# Minibinder designs against an Actinomyces immunity protein

The target is immunity protein 50 of a polymorphic toxin system from Actinomyces, possibly just one domain of it. The binder has 94 residues.

Target sequence: MTRPKIEDERAGPPPGGVDLSTVRGMEELDGVFPGKSLDRSRILDTTVELDYRSGAVVLRLSVLGVPETRPPWWEEHCNGLSMSLSYQGDVWIRAESDGTGDDLALRSSADGGVAMVLASRGSRIRVRASACVLRGFEPMLYGSSCYAY

Starting binder: MNLQDKVVLEDKKEFLEKMKEVLESGDLEEFKEYLEKMKENKGYKPLPGSLVNEEEEKELRKAVEKFKKGVSTEDLEEAIDILEKIIKDMEEQQ

In silico complex, binder last:
Amino acid sequence: MTRPKIEDERAGPPPGGVDLSTVRGMEELDGVFPGKSLDRSRILDTTVELDYRSGAVVLRLSVLGVPETRPPWWEEHCNGLSMSLSYQGDVWIRAESDGTGDDLALRSSADGGVAMVLASRGSRIRVRASACVLRGFEPMLYGSSCYAY
Amino acid sequence: MNLQDKVVLEDKKEFLEKMKEVLESGDLEEFKEYLEKMKENKGYKPLPGSLVNEEEEKELRKAVEKFKKGVSTEDLEEAIDILEKIIKDMEEQQ
Repeated sequence: MTRPKIEDERAGPPPGGVDLSTVRGMEELDGVFPGKSLDRSRILDTTVELDYRSGAVVLRLSVLGVPETRPPWWEEHCNGLSMSLSYQGDVWIRAESDGTGDDLALRSSADGGVAMVLASRGSRIRVRASACVLRGFEPMLYGSSCYAY
Repeated sequence: MNLQDKVVLEDKKEFLEKMKEVLESGDLEEFKEYLEKMKENKGYKPLPGSLVNEEEEKELRKAVEKFKKGVSTEDLEEAIDILEKIIKDMEEQQ
């Protein structure tokens, strides 16, 4: 018996970046994410929220970094961005307690919809929906409490 | 040290360097105005700092607020001393 073959990688972006190409409405952020790729080392925080009224699932990302070419809406002292991605239309969500590692993946589904997987702290959240839309974003100054006094 | 803690520590070090520069330049009123402008920045988001001692943070807050009221070198020096201790304590926890 030969050893089990190396893990069969599915189609998708190489390691090192979260593929943002499935997110609609990203035009104002083109300069912030070159190649529609988010470097995983820039992710400060991720949260998933349920919007009961719309049935959407919102992925909220706190992202570190100043774009090389600042968009007109960028504020001078900001060092990052908060952004919200709404998964909407025929939404399905599943949470499991057997996840491994920490990772975030966004992809197309074979049926023409979109999917998201967030793995964190031994848990895994999977979402499928018809579409993923940038709901909003805001330049941020991530830091300590020193400037809040 | 995770990314959030690194950002928090680096931000405190940058704040310390800024306070020391202000002490040398004597531009104390300009620094007060800067602090008030930054406090009004709606995009400012403090990160949870797992290495931060809450009592020391409270002391720093009081010292900075006192500086903003009186705008004196003595009050700025006190804030500097407190922040130096905070940074040292955070680094020793790692």

The site centres on the target's C-terminal stretch, E138 to Y149, which runs from a strand into a short helix. Target residues S41 to L44, L64, E75 and C78 complete it. All structures and outcomes here come from computation, not from experiment. Each mutant is built on the running best and compared with it, and replacements are always in the binder.

## 1. D11S/K12A/K39H/G43H

The predicted effect of D11S/K12A/K39H/G43H is positive, and this mutant becomes the running best. Binder G43 offered only a backbone hydrogen bond to target L141. Histidine keeps it, rests against target E75, C78 and E138, and hydrogen-bonds to E138 and the P139 backbone. A polar ring plausibly suits this acidic patch, though no replacement is tested alone. Binder S11 preserves the aspartate's contacts, A12 loosens contact with target S144, and H39 moves a hydrogen bond from the target's Y149 backbone to that of A148.

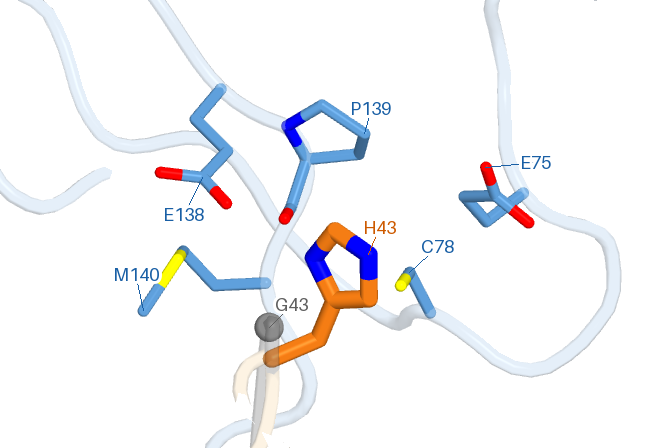
G43H beside target E75, C78, E138 and P139, with the old side chain gray, the new one orange and target residues blue. These views use one predicted model apiece and draw its polar contacts as dashes; the text follows the consensus of the predictions, so the two can differ.

## 2. F15A/Y44F/R61L

For F15A/Y44F/R61L, the predicted effect is strongly negative. Alanine gives up the packing of binder F15 against target C146 and Y147. Without its hydroxyl, binder residue 44 loses its hydrogen bond to the target S144 backbone, and it also leaves target Y147. Binder L61 still meets target Y149, so the two aromatic replacements are the likelier causes.

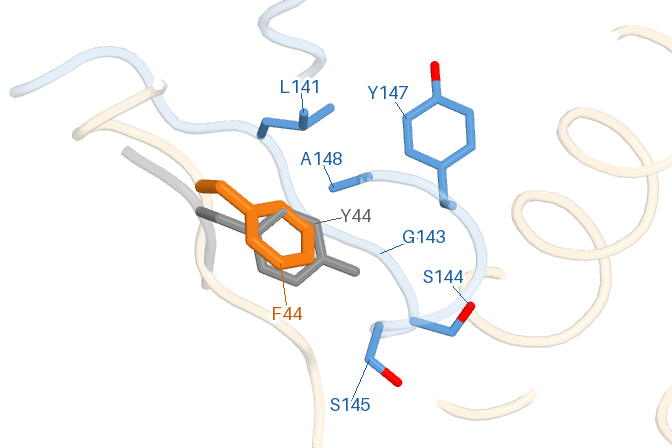
Y44F among target L141, G143, S144 and Y147.

## 3. V8Q/Y44F/K45F/L47F

V8Q/Y44F/K45F/L47F has a large negative predicted effect, with no reliable binding arrangement. In the running best, binder V8 touches target S144, while binder Y44, K45 and L47 lie along target M140 to S144, the last two pairing backbone to backbone. Removing the hydroxyl and adding two bulky rings may disturb that fit.

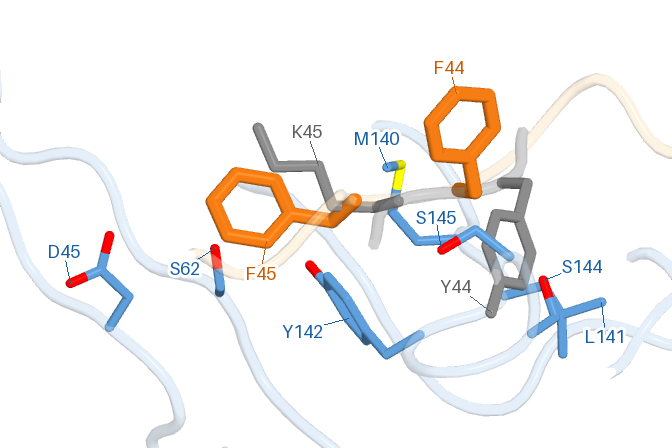
Y44F and K45F near target M140, L141, Y142 and S144.

## 4. R61K/E65I/V71A

With R61K/E65I/V71A the predicted effect is positive, and all three replacements carry forward. Binder K61 lies against target Y149 as the arginine did. Binder I65 grazes that ring, where glutamate made no lasting contact, and position 71 stays off the target. A more nonpolar setting for the tyrosine may help, but the contacts change little.

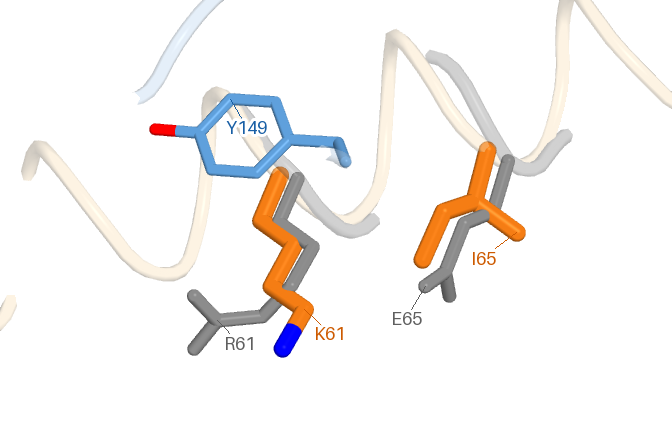
R61K and E65I beside target Y149.

## 5. L3V/Y44F/L47M/L83V

The predicted effect of L3V/Y44F/L47M/L83V is sharply negative, and the complex cannot be modelled with confidence. Binder L3 had rested on target R42, L44 and L64, which valine may be too short to reach. Binder L47 had covered target L44 and Y142, while L83 only brushed target C146. The recurrence of Y44F casts further suspicion on losing the hydroxyl.

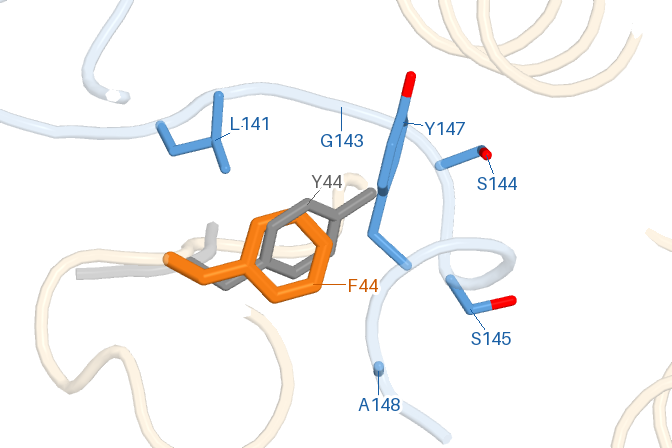
Y44F with target L141, S144, Y147 and A148.

## 6. Q4R/E10D/L35I

Q4R/E10D/L35I gives a negative predicted effect. Binder Q4 packed against target L44 and hydrogen-bonded to its backbone, whereas arginine only skims target L44 and D45. Binder position 10 remains off the target, and 35 remains marginal. Nearby, binder Y34 gains a hydrogen bond to target Y147, but binder E14 loses its own, and H39 loses its bond to target A148.

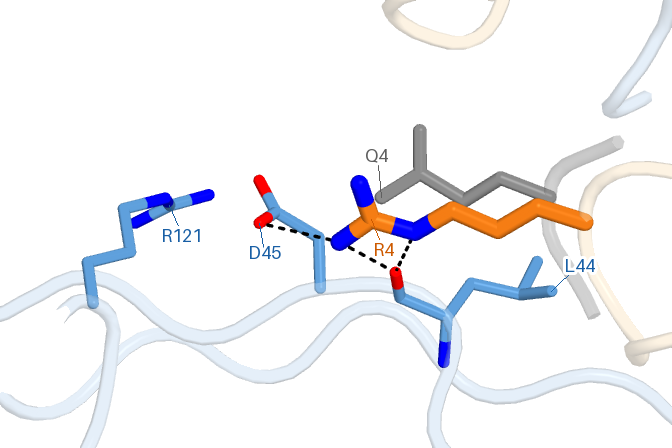
Q4R near target L44, D45 and R121.

## 7. A12G/H43N/Y44M/K68R

A12G/H43N/Y44M/K68R is strongly negative in predicted effect and yields no trustworthy pose. It removes the binder's H43 ring from the acidic patch and its Y44 ring from target L141 and Y147, either of which could be costly. Glycine may also weaken the first helix, and arginine replaces a lysine that bonded to the target Y149 backbone.

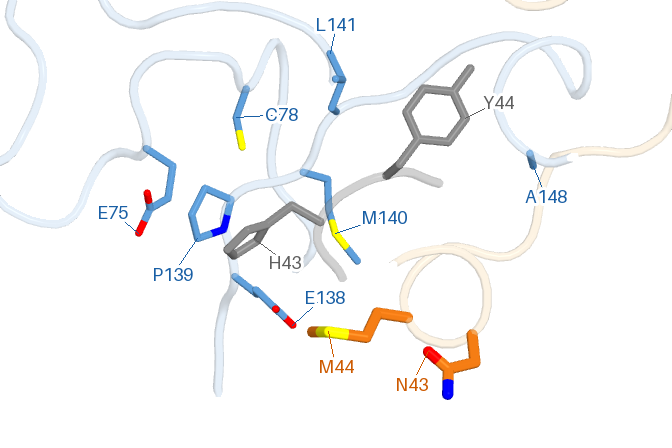
H43N and Y44M, laid onto the earlier design's pose, near target E75, E138, L141 and A148.

## 8. K18A/E24A/L35I

For K18A/E24A/L35I, the predicted effect is negative. Binder K18 lay against target Y147, and alanine no longer reaches it. Binder position 24 is away from the interface, and I35 grazes target Y147 as leucine did. Binder E14 loses its hydrogen bond to that tyrosine in both L35I mutants, hinting that the branched side chain has an indirect cost.

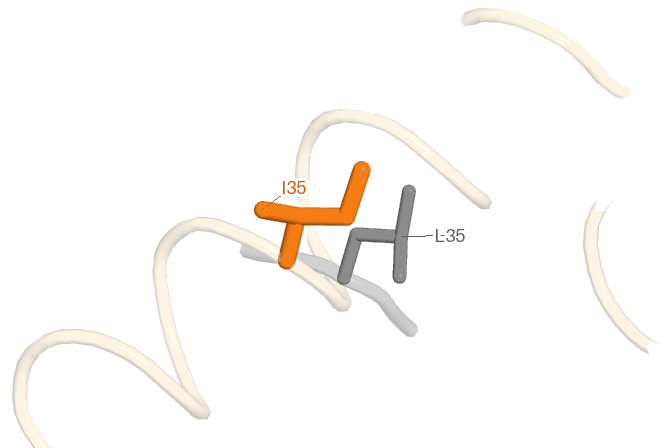
L35I, with no target residue close enough to draw.

## 9. L3K/Y34L/L60F/K68G

L3K/Y34L/L60F/K68G brings a large negative predicted effect, leaving the binder's placement uncertain. Lysine puts a positive charge where binder L3 met target L44, L64 and the positively charged R42. Y34L takes a ring from beside target Y147, L60F adds bulk by target Y149, and K68G deletes a side chain that bonded to the Y149 backbone. Any of these could contribute.

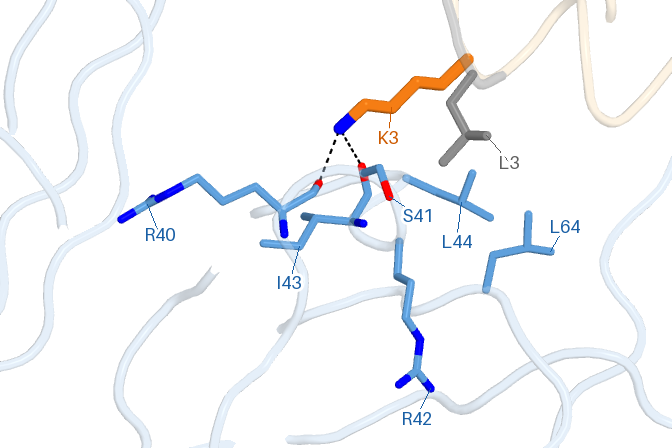
L3K near target R42, L44 and L64.

## 10. K18L/H43A/L47M/L60I

The predicted effect is negative for K18L/H43A/L47M/L60I. Binder A43 retains the backbone bond to target L141 but loses the histidine's contacts with target E75, C78, E138 and P139, supporting a role for the ring. Binder L18 has only slight contact with target Y147, less than lysine had. Binder M47 and I60 keep their predecessors' contacts, so they look less responsible.

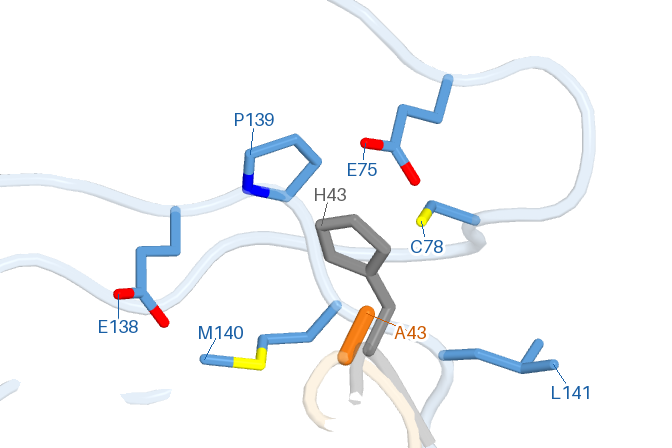
H43A opposite target E75, C78, E138 and P139.

## 11. Q4M/V7I/F15R

With Q4M/V7I/F15R, the predicted effect is heavily negative. Methionine loses binder Q4's hydrogen bond to the target L44 backbone, and I7 keeps target L64 but leaves Y142. Binder R15 still meets target Y147, with a backbone hydrogen bond, but abandons C146. Binder E14 and Y34 also lose target Y147, suggesting that the phenylalanine helps organize its surroundings.

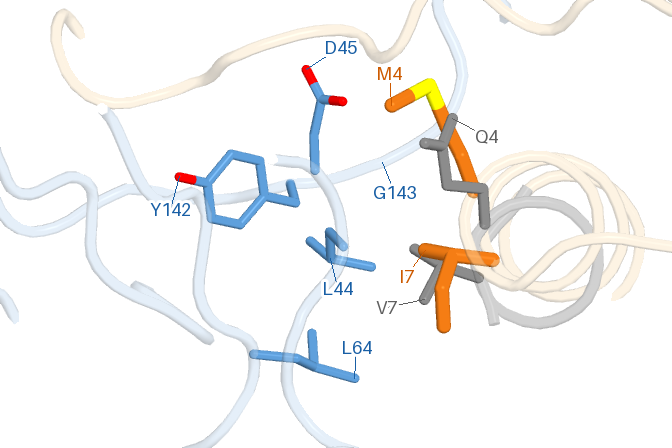
V7I and Q4M near target L44, L64 and Y142.

## 12. G49S/N53S

G49S/N53S has a positive predicted effect and becomes the running best. Neither binder loop position makes lasting contact with the target before or after, and binder S11 loses its hydrogen bond to the target S144 side chain. The contacts do not explain the gain, although serine might steady the loop.

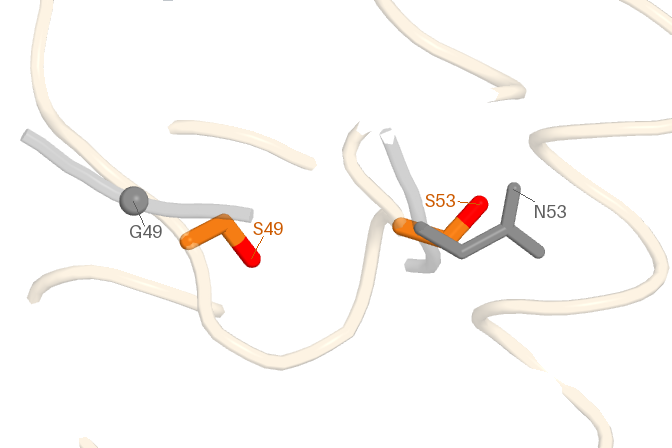
G49S and N53S, with no target residue near enough to show.

## 13. S11A/L47K/L60I/I65A

The predicted effect of S11A/L47K/L60I/I65A is strongly negative, and no dependable pose emerges. Lysine introduces charge where binder L47 covered target L44 and Y142, probably a poor match for that nonpolar surface. S11A removes a hydroxyl next to target S144, while L60I and I65A reshape the surface facing target Y149.

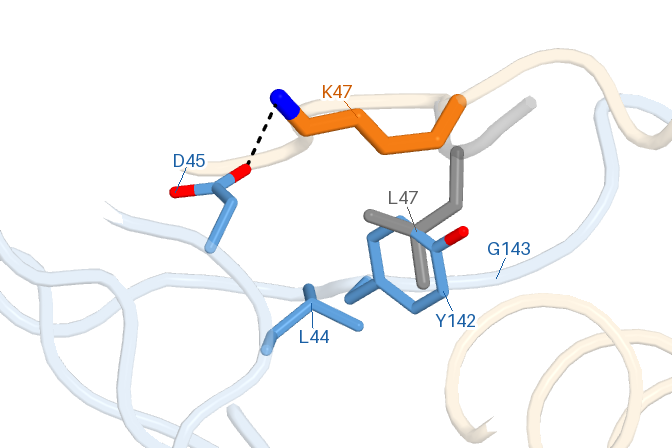
L47K near target L44, Y142 and G143.

## 14. K45F/V64R

For K45F/V64R, the predicted effect is very negative, with the binding geometry unresolved. Binder K45 had stretched over target M140 and Y142 while its backbone paired with target L141 and G143. A rigid ring may fit poorly there, consistent with mutant 3. Equally, arginine may crowd target Y149, which the compact binder V64 had supported.

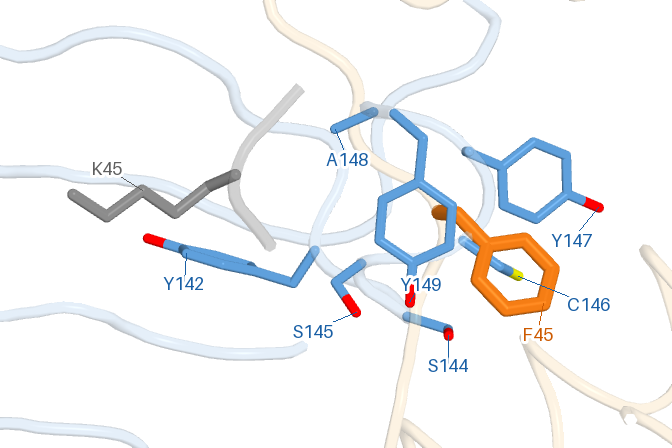
K45F, laid onto the earlier design's pose, with target Y142 and S144 to Y149.

## 15. A12V/P46Q/K61N/V64A

A large negative predicted effect follows A12V/P46Q/K61N/V64A, and the binder shifts. Binder P46 sat against target S145, but glutamine only brushes target Y142 to S144. Binder N61 leaves target Y149, A64 keeps it, and V12 remains peripheral. Binder L3 slips off target L44 and L64, and V7 off target Y142. Proline's rigidity may have helped position the strand.

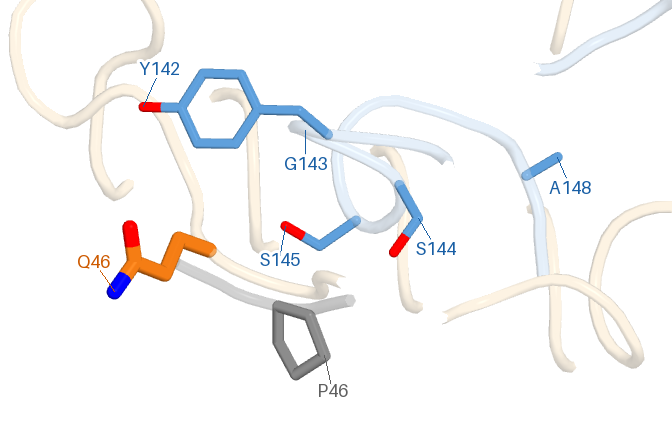
P46Q beside target Y142, G143, S144 and S145.

## 16. E14D/K45Q/L47K/E57A

E14D/K45Q/L47K/E57A is negative in predicted effect, and the binder docks differently. Binder Q45 touches target L44 and Y142 but no longer pairs with the target backbone, and K47 has no lasting contact. The shorter binder D14 loses the hydrogen bond to target Y147, and A57 trades a bond to target S145 for contact with C146. The new pose obscures which loss comes first.

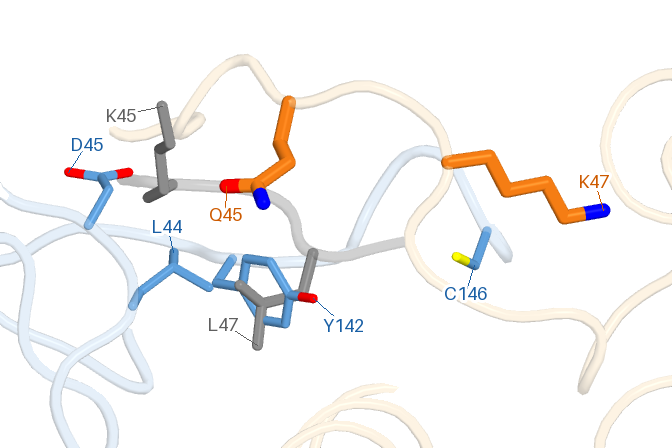
K45Q and L47K near target L44 and Y142, with the old binder laid onto the new pose.

## What the target wants

The best design overall is mutant 12, carrying D11S/K12A/K39H/G43H/G49S/N53S/R61K/E65I/V71A. Its predicted effect relative to the start is strongly positive, and its interface is modelled with confidence.

Final binder: MNLQDKVVLESAKEFLEKMKEVLESGDLEEFKEYLEKMHENKHYKPLPSSLVSEEEEKELKKAVIKFKKGASTEDLEEAIDILEKIIKDMEEQQ

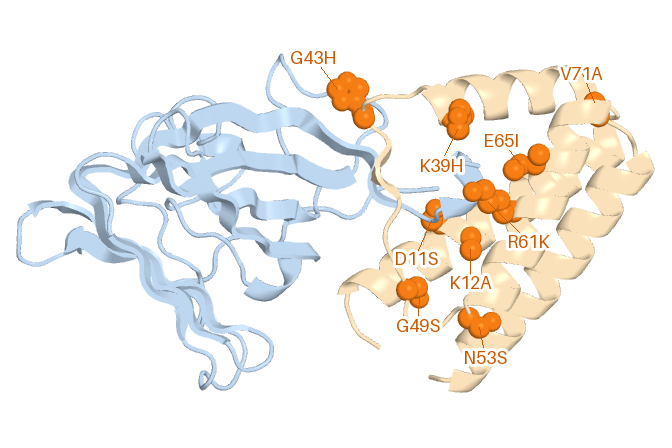
The whole final complex, with the target pale blue, the binder pale orange and side chains that differ from the start as orange spheres.

Because replacements always come in groups, preferences at single positions are inferences. The predictions favor a binder segment that pairs its backbone with target L141 and G143. Along it, they favor histidine at 43 for the acidic patch, tyrosine at 44 for both packing and hydrogen bonding, lysine at 45 and proline at 46.

Target L44, L64 and Y142 appear to want aliphatic partners, supplied by binder L3, V7 and L47. Target Y147 is best surrounded by binder F15, Y34, M38 and K18, with E14 long enough to hydrogen-bond. Target Y149 rests against binder H39, L60, K61 and V64, with K68 bonding to its backbone. Binder S11 and E57 add polar contacts at target S144 and S145.

The predictions disfavor mutants that replace binder F15, H43 or Y44, put phenylalanine at 45, or bring charge to the nonpolar contacts at 3 and 47.